# Nanobody substitutions against a Rhodospirillales antibiotic biosynthesis monooxygenase

## The covered surface

The nanobody covered a largely helical surface of an antibiotic biosynthesis monooxygenase from Rhodospirillales, formed by two separate stretches of the target chain. Nothing was measured in the laboratory: the structures were predicted, and every effect was judged from a computed assessment of the interface.

Target sequence: MTGKSMAQGVWQLVRVEVRPDLVEAFLEVQGANAAGSRQEPGCERFQVARARGEEQPGGPAIFYFWEEFRDEAAIDAHRQAPHFQAWKRWLETQPDGAVTRKGIRLEPTGI

Starting nanobody: DVQLQASGGGSVQAGGSLRLSCVASQNISDLPFMGWYRQVPGSQRERVALIAGSFTLYAGSVEGRFTISRDNAKNSIYLQMNNLKPEDSAVYYCRALLREFYWGQGTQVTVSS

Here is the predicted structure of the unmutated complex.
């Protein structure tokens, strides 16, 4: 009898909208966060991409993060890491609405 | 508003070392990101090193030779540059990022063969 679940990663898809004048700063901050995240033992993938096809003239720049972690403990470690904390502090210093973030927790399907 | 003052540039022969310093006008423990950039005439400024808390990141061309560090008590960051090469010659700038970018004045580094 197989168990209820097999060992599964915890994946995240994050959508970030960035006011155009903040894109350079955002890429610097997220470059550091992504580089640091890839060095974490529990982070199996961390990719940042821009969705230019979703952007509207005069509207925000749109980015997606694809994040794969081994388990919940790995996400906890990620959130305590200095590169993540620097991203969080930078985000918190921005005016309301200048940078907005929405994350969706995902389970791998195994396919 | 953040004011930054960079110093420590100079002339050295290839293989030599220099240490750059950057003093901030406000408590650097409150600055999420600080770093060093360099510029050769006719080119864009390029990132050399970045420090965010204890996390550091280097350009590939300087990794293993340069070390960025932070001293909160002296309100400063440093760039220790070892095994310098002629291609490291540039004006070096420190930069802080809080809400927006703040730049220091440049300090010239010249490496002769």
């Amino acid at each position: 009898m197989t168990g209820k679940s097999m060992a599964q990663g915890v994946w995240q898809l994050v959508r970030v909208e960035v006011r155009p004048d903040l894109v350079e700063a955002f890429l610097e901050v997220q470059g550091a966060n992504a580089a640091g995240s890839r060095q974490e033992p529990g982070c199996e993938r961390f990719q940042v991409a821009r969705a230019r096809g979703e952007e509207q003239p005069g509207g925000p720049a749109i980015f997606y993060f694809w994040e794969e972690f081994r388990d919940e403990a790995a996400i906890d470690a990620h959130r305590q890491a200095p590169h993540f904390q620097a991203w969080k502090r930078w985000l918190e210093t921005q005016p309301d609405g200048a940078v907005t973030r929405k994350g969706i927790r995902l389970e791998p399907t195994g396919i | 508003d953040v004011q930054l003052q960079a110093s420590g540039g100079g002339s050295v022969q290839a293989g030599g070392s220099l240490r750059l310093s950057c003093v901030a006008s406000q408590n650097i423990s409150d600055l999420p990101f600080m770093g060093w950039y360099r510029q050769v005439p006719g080119s864009q400024r390029e990132r050399v090193a970045l420090i965010a808390g204890s996390f550091t990141l280097y350009a590939g061309s300087v990794e293993g030779r340069f070390t960025i560090s932070r001293d909160n008590a002296k309100n400063s960051i440093y760039l220790q540059m070892n095994n310098l090469k002629p291609e490291d010659s540039a004006v070096y700038y420190c930069r802080a990022l809080l809400r927006e970018f703040y730049w220091g004045q440049g300090t010239q580094v010249t490496v002769s063969s």

Residues are numbered sequentially along each chain, not by an antibody scheme. One target stretch presented Glu24, Ala25, Glu28, Val29, Ala32, Ala35 and Gly36. The other presented Pro82, His83, Ala86, Arg89 and Trp90, and led into a loop bearing Pro95. The binder's CDR1 reached toward Arg89, CDR2 lay between Ala32 and His83, and CDR3 spanned from Glu24 to Pro95. Binder Tyr37 and Arg47, from the framework, and Arg95, from CDR3, met target Glu28.

Each step made substitutions in the incumbent, the best design up to that point, and was compared with it.

## CDR1 and the edge of CDR2

Step 1 introduced Phe33Leu in CDR1, and the modelled interaction became much stronger. The phenylalanine had rested against target Val29, Ala32 and Ala86, whereas the leucine lay against Glu28. Elsewhere, binder Pro32 gained contact with target Trp90, and binder Arg99 formed a backbone hydrogen bond to the same residue. The smaller side chain may have let these loops settle more closely. This design became the incumbent.

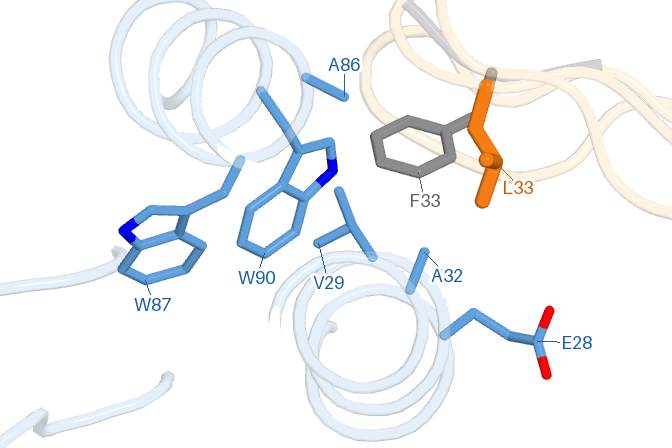
Phe33Leu near target Glu28, Val29, Ala32, Ala86 and Trp90, with the old side chain gray, the new one orange and target residues blue. Throughout, dashed lines are the polar contacts of just the one model drawn; the text goes by what most predictions agree on, which may be fewer bonds.

In step 2, Ser54Ala in CDR2 scored below the incumbent and was dropped. Serine and alanine both only grazed target Pro82, so the contacts did not explain the loss.

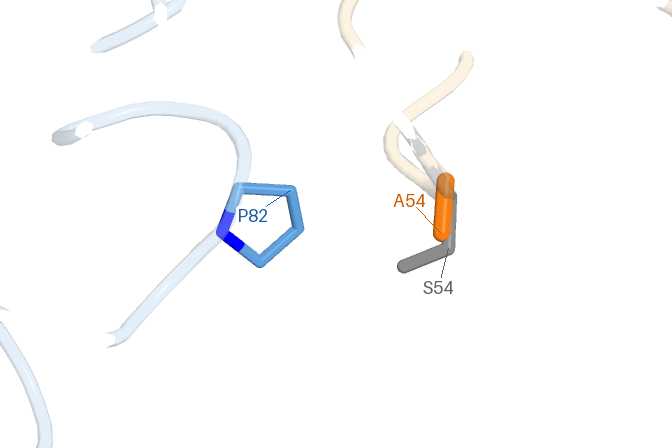
Ser54Ala beside target Pro82.

Step 3 combined Asp30Glu in CDR1 with Ala52Tyr in CDR2, giving a far poorer predicted binder that was discarded. Binder Asp30 had brushed target Arg89, and binder Ala52 had sat just at the reach of target Pro82 and Ala86. The variant could not be placed reliably on the target. A tyrosine ring may have been too large for the alanine's space, though this step alone could not separate the substitutions.

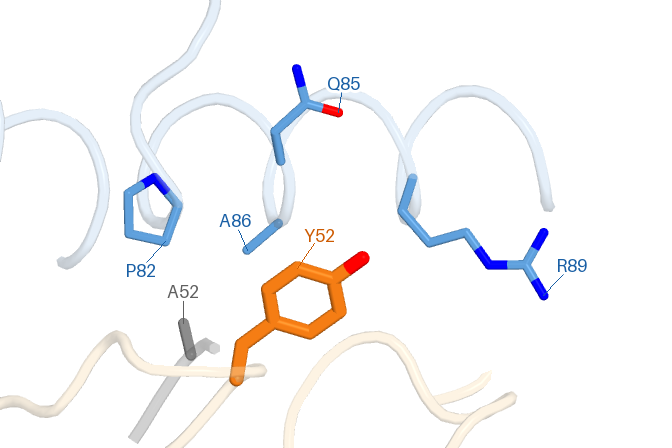
Ala52Tyr near target Pro82, Gln85, Ala86 and Arg89.

Ser29Asp in CDR1, tested in step 4, left the ranking essentially unchanged and was not kept. The serine had made a backbone hydrogen bond to target Arg89, while the aspartate made no lasting contact. That bond appeared dispensable.

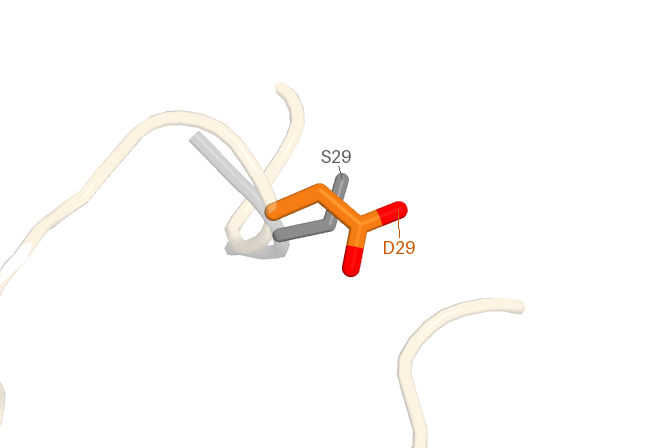
Ser29Asp, with no target residue close enough to be drawn.

## Around target Glu28 and the Ala32–His83 patch

Step 5 paired Ser29Asp with Arg95Tyr in CDR3, and the design ranked higher. Binder Arg95 had formed a salt bridge with target Glu28; the tyrosine lay against that glutamate and hydrogen-bonded to it instead. Binder Tyr37 also closed against Glu28, binder Leu33 shifted from it to target Val29, and binder Asp29 and Asp30 made backbone hydrogen bonds to target Arg89.

Since Ser29Asp alone had been neutral, the tyrosine was the likely source of the gain. With binder Arg47 already available to balance the glutamate's charge, a ring that both covered it and donated a hydrogen bond may have been more useful than another arginine. Both substitutions were carried forward.

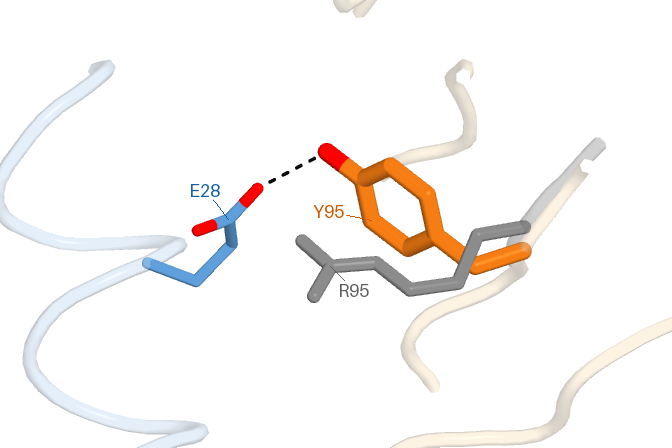
Arg95Tyr beside target Glu28.

Phe55Arg in CDR2 made the modelled interaction much weaker in step 6 and was rejected. The phenylalanine had covered target Ala32, Ala35, Gly36, Pro82 and His83, and the variant had no dependable binding position. Such a patch of small residues and rings probably suited a flat aromatic group better than a flexible, charged chain.

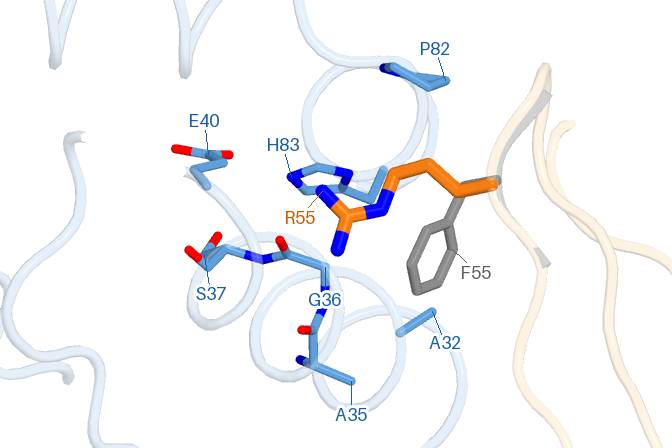
Phe55Arg, with the variant laid onto the earlier design's pose, near target Ala32, Ala35, Gly36, Pro82 and His83.

In step 7, Ala52Val in CDR2 and Phe101Tyr in CDR3 together scored far below the incumbent, which stayed in place. Locally, both added contacts: the valine pressed against target Ala86, and the tyrosine kept the ring's contacts with target Glu24, Ala25 and Glu28 while hydrogen-bonding to the last. However, binder Asp29 lost its bond to target Arg89, and binder Pro32 left Arg89 and Trp90. Extra bulk at position 52 may have displaced CDR1, in line with step 3, but neither substitution was isolated.

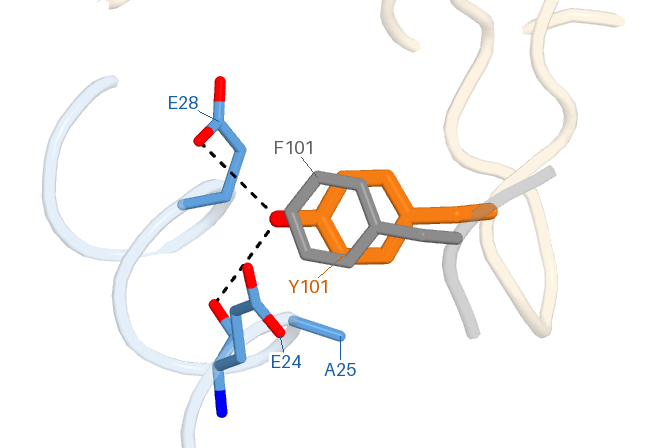
Phe101Tyr near target Glu24, Ala25 and Glu28.

Step 8 tested Phe55Gln, which ranked far lower and was set aside. As with arginine, the model found no convincing placement once the ring over target Ala32 and His83 was gone. Glutamine is uncharged, so the loss of the aromatic surface was a likelier common cause than charge.

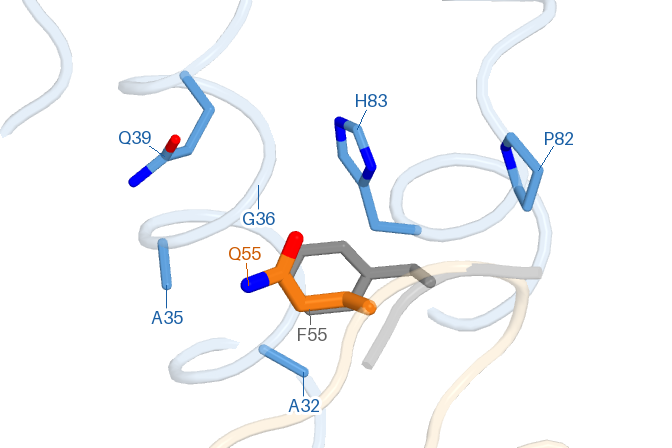
Phe55Gln near target Ala32, Ala35, Gly36, Pro82 and His83.

## CDR1 beside target Arg89

Asp29Glu and Pro32Met, made together in step 9, scored level with the incumbent and were not adopted. The glutamate formed a salt bridge with target Arg89 in place of a backbone hydrogen bond, while the methionine gave up the proline's contacts with target Ala86, Arg89 and Trp90. Binder Leu31 moved onto target Pro82 and Gln85, and binder Asp30 lost its bond to Arg89. The loop seemed able to trade one set of contacts for another.

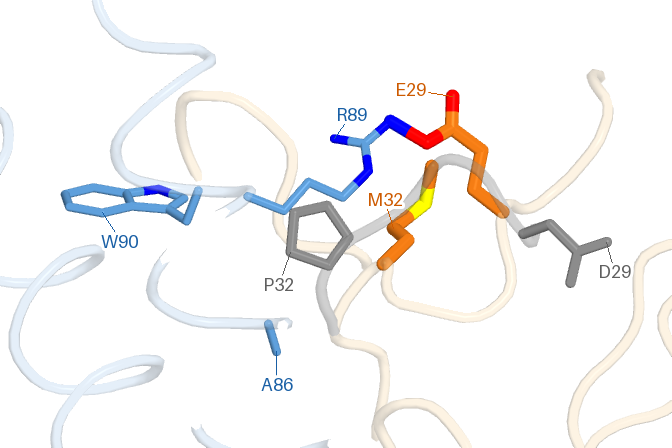
Pro32Met and Asp29Glu near target Ala86, Arg89 and Trp90.

Step 10, Leu31Val, also made little difference to the prediction, and leucine was retained. It had only skimmed target Arg89, and the shorter valine had no persistent partner. Binder Asp29 and Asp30 both lost their backbone bonds to Arg89 without evident cost, again suggesting a loosely held edge.

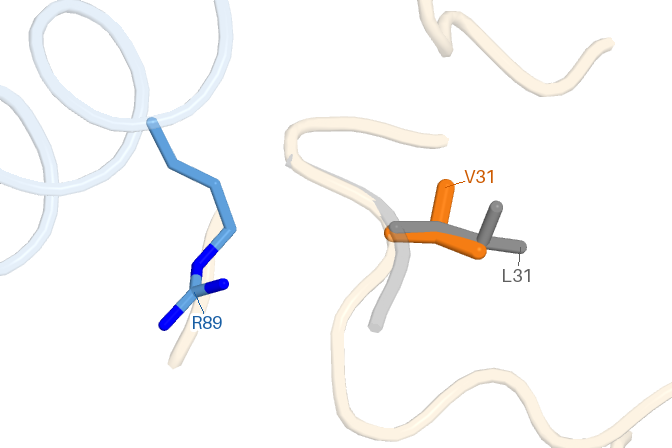
Leu31Val beside target Arg89.

## CDR3 and the flanking loops

Step 11 combined the reversion Tyr95Arg with Arg99Lys, both in CDR3; the result was a far poorer predicted binder and went no further. The lysine preserved binder Arg99's backbone hydrogen bonds to target Trp90 and Gln94 and its contact with target Pro95. The restored arginine regained its salt bridge with target Glu28, but binder Tyr37 and Leu97 no longer lay against that residue, and binder Leu50 left target Ala32. This looser centre agreed with step 5, although the lysine may have contributed to the decline.

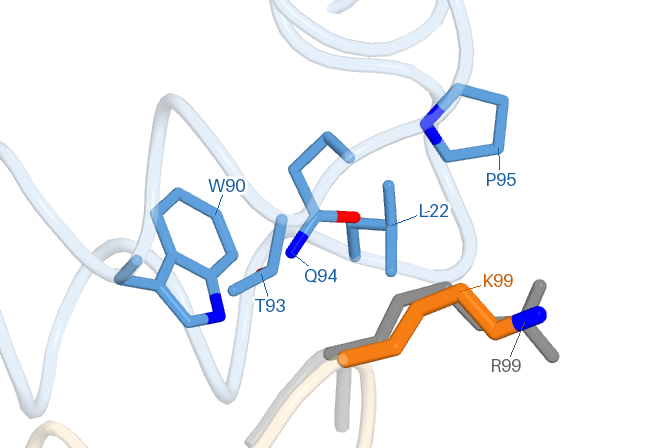
Arg99Lys near target Leu22, Trp90, Thr93, Gln94 and Pro95.

In step 12, Leu57Ile in CDR2 with Arg99Lys weakened the modelled interaction, and the incumbent stood. The isoleucine added target Ala32 to the leucine's contact with Ala35. The lysine kept the backbone bonds but this time lost target Pro95. Lysine was common to this step and the previous one, which hinted at a preference for arginine without establishing it.

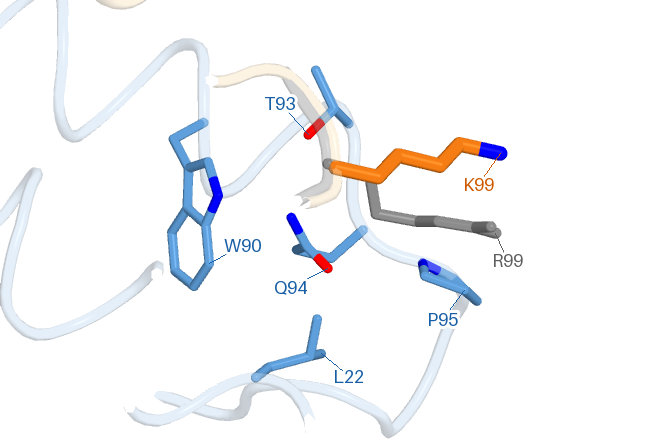
Arg99Lys in the Leu57Ile variant, near target Trp90, Gln94 and Pro95.

Step 13 reverted CDR1 with Asp29Ser, which ranked alongside the incumbent and did not replace it. Either residue made the backbone hydrogen bond to target Arg89. Because Tyr95 remained in this binder, the result supported crediting the gain in step 5 to Arg95Tyr.

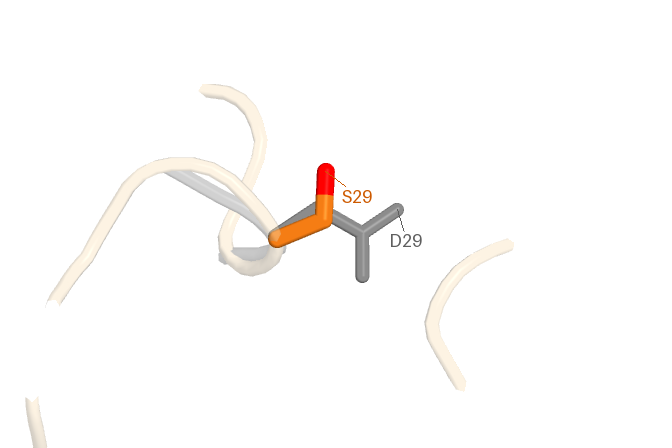
Asp29Ser, with no target residue near enough to be shown.

Asp30Glu alone, in step 14, had no appreciable predicted effect and was not kept. The backbone hydrogen bond to target Arg89 persisted with the longer side chain. This pointed to Ala52Tyr as the damaging substitution in step 3, although the incumbent had changed since then.

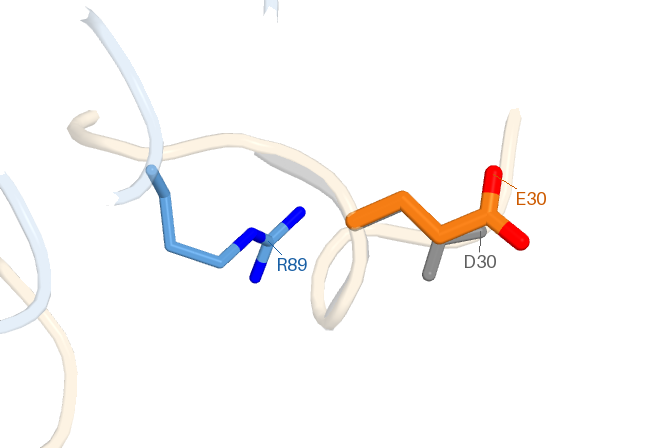
Asp30Glu beside target Arg89.

Step 15 brought together Leu57Glu and Arg99Trp, which scored far below the incumbent and were discarded. The tryptophan kept the backbone bonds to target Trp90 and Gln94, and lay against Leu22 and Thr93 instead of Pro95. The glutamate barely reached target Ala32 and Ala35, and binder Tyr37 no longer pressed on target Glu28. A carboxylate is a poor match for alanine methyl groups, but the loss could not be assigned to either substitution.

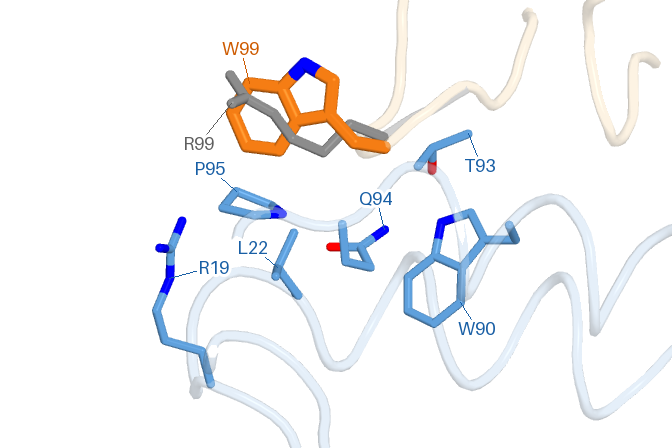
Arg99Trp near target Arg19, Leu22, Trp90, Thr93, Gln94 and Pro95.

## CDR1 and CDR2 across the helices

With Pro32Ala in CDR1 and Phe55Tyr in CDR2, step 16 produced a better predicted binder. The tyrosine kept the ring against target Ala32, Gly36, Pro82 and His83, and added hydrogen bonding to the backbone of Ala32 and Gly36. The binder's new alanine only grazed target Arg89, giving up the proline's broader contacts. CDR1 rearranged: its backbone bonds to Arg89 disappeared, binder Asp29 formed a salt bridge with that residue, and binder Leu31 met target Gln85.

Small target side chains leave backbone accessible, which plausibly suited a ring tipped with a hydroxyl. The substitutions were not tested separately, however, so the credit belonged to the pair. Both entered the incumbent.

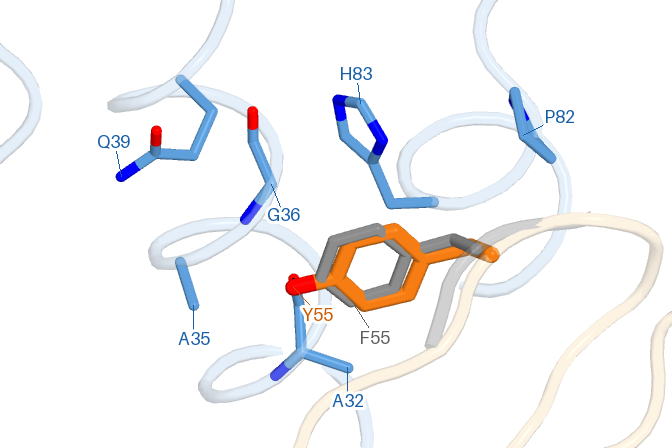
Phe55Tyr near target Ala32, Ala35, Gly36, Pro82 and His83.

## CDR3 along the Glu24–Glu28 face

Step 17 made Leu97Phe and Phe101Glu, and the design ranked far lower, leaving the incumbent unchanged. Binder Leu97 had lain against target Ala25 and Glu28, and binder Phe101 against both of these and Glu24. No trustworthy pose emerged for the variant. A new negative charge facing the target's glutamates was probably unfavorable, and the larger ring at position 97 may also have crowded the site.

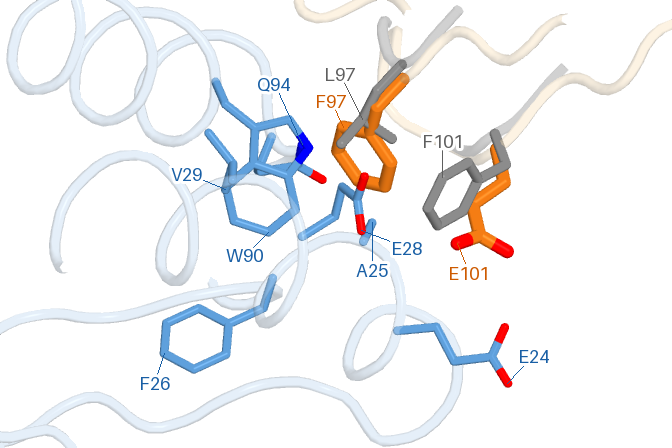
Leu97Phe and Phe101Glu, with the variant laid onto the earlier design's pose, near target Glu24, Ala25 and Glu28.

In step 18, Tyr95Asp with Leu97Met gave a much weaker modelled interaction and was rejected. Both original residues had contacted target Glu28, but the variant docked differently. The methionine lay against target Gln47, Val48, Ala49 and Tyr64, and the aspartate sat near the like charge of target Glu54. Repulsion between the aspartate and Glu28 may have disfavored the original pose, though the methionine's part was unresolved.

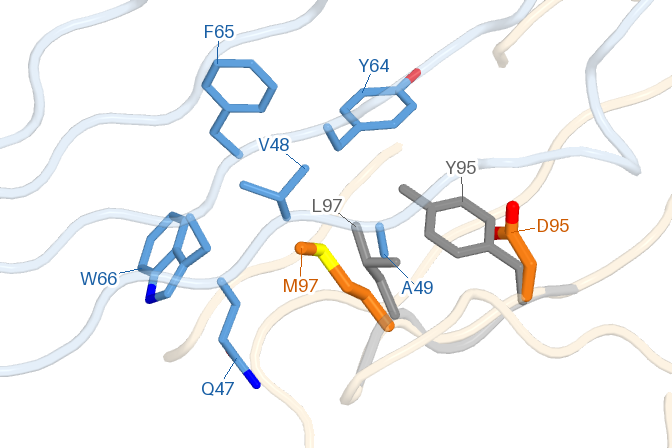
Leu97Met and Tyr95Asp, with the old binder laid onto the new pose, near target Gln47, Val48, Ala49 and Tyr64.

Glu100Arg, in step 19, scored about the same as the incumbent and was not adopted. Neither side chain engaged the target consistently, which probably explained why reversing the charge mattered so little.

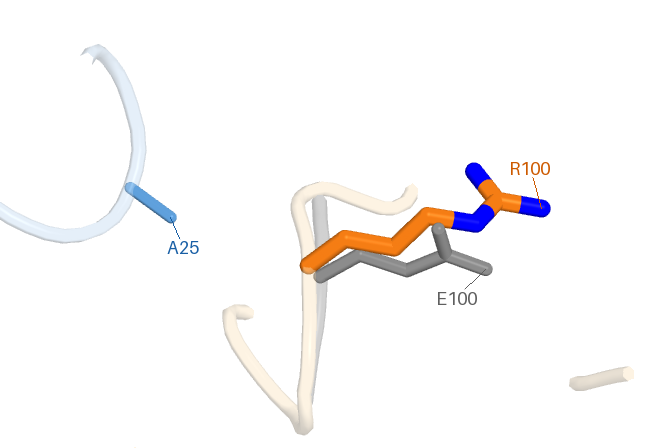
Glu100Arg near target Ala25.

## The complex and the target's preferences

The best design overall came from step 16 and carried Ser29Asp, Pro32Ala, Phe33Leu, Phe55Tyr and Arg95Tyr. It ranked far above the starting nanobody, and its interface was predicted with confidence.

Final nanobody: DVQLQASGGGSVQAGGSLRLSCVASQNIDDLALMGWYRQVPGSQRERVALIAGSYTLYAGSVEGRFTISRDNAKNSIYLQMNNLKPEDSAVYYCYALLREFYWGQGTQVTVSS

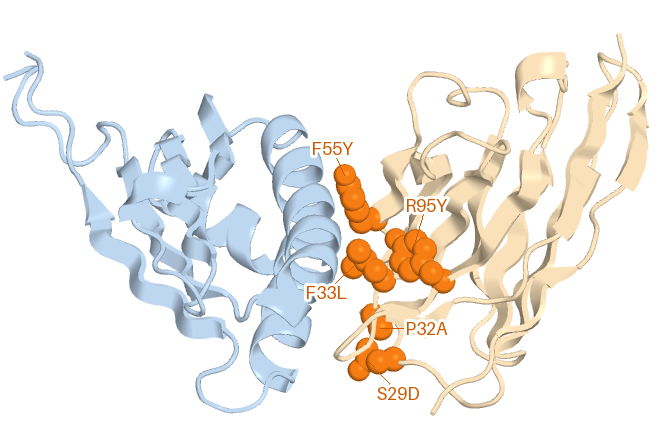
The whole final complex, with the target pale blue, the binder pale orange and the side chains that differ from the start as orange spheres.

The predictions favored a close-fitting, partly aromatic enclosure of target Glu28. Binder Tyr37 and Tyr95 supplied hydrogen bonds, Arg47 supplied the countercharge, and Leu33, Leu97 and Phe101 provided nonpolar cover. Leucine was strongly preferred to phenylalanine at position 33, and tyrosine to arginine at 95. Acidic residues at 95 or 101 are expected to hurt, although each was tested only in a pair.

The target patch formed by Ala32, Gly36, Pro82 and His83 favored an aromatic ring at binder position 55, with tyrosine in the best design; arginine and glutamine should be avoided there. Nearby, the predictions favored serine over alanine at 54 and, less certainly, a small residue at 52 and leucine at 57.

At target Trp90 and Gln94, binder Leu98 and Arg99 held on through backbone hydrogen bonds. Arginine remained the safest choice at 99, since every design that replaced it ranked lower, albeit with a second substitution present. Binder positions 29 to 31 and 100 tolerated the changes tried, and added salt bridges or contacts did not by themselves signal stronger predicted binding.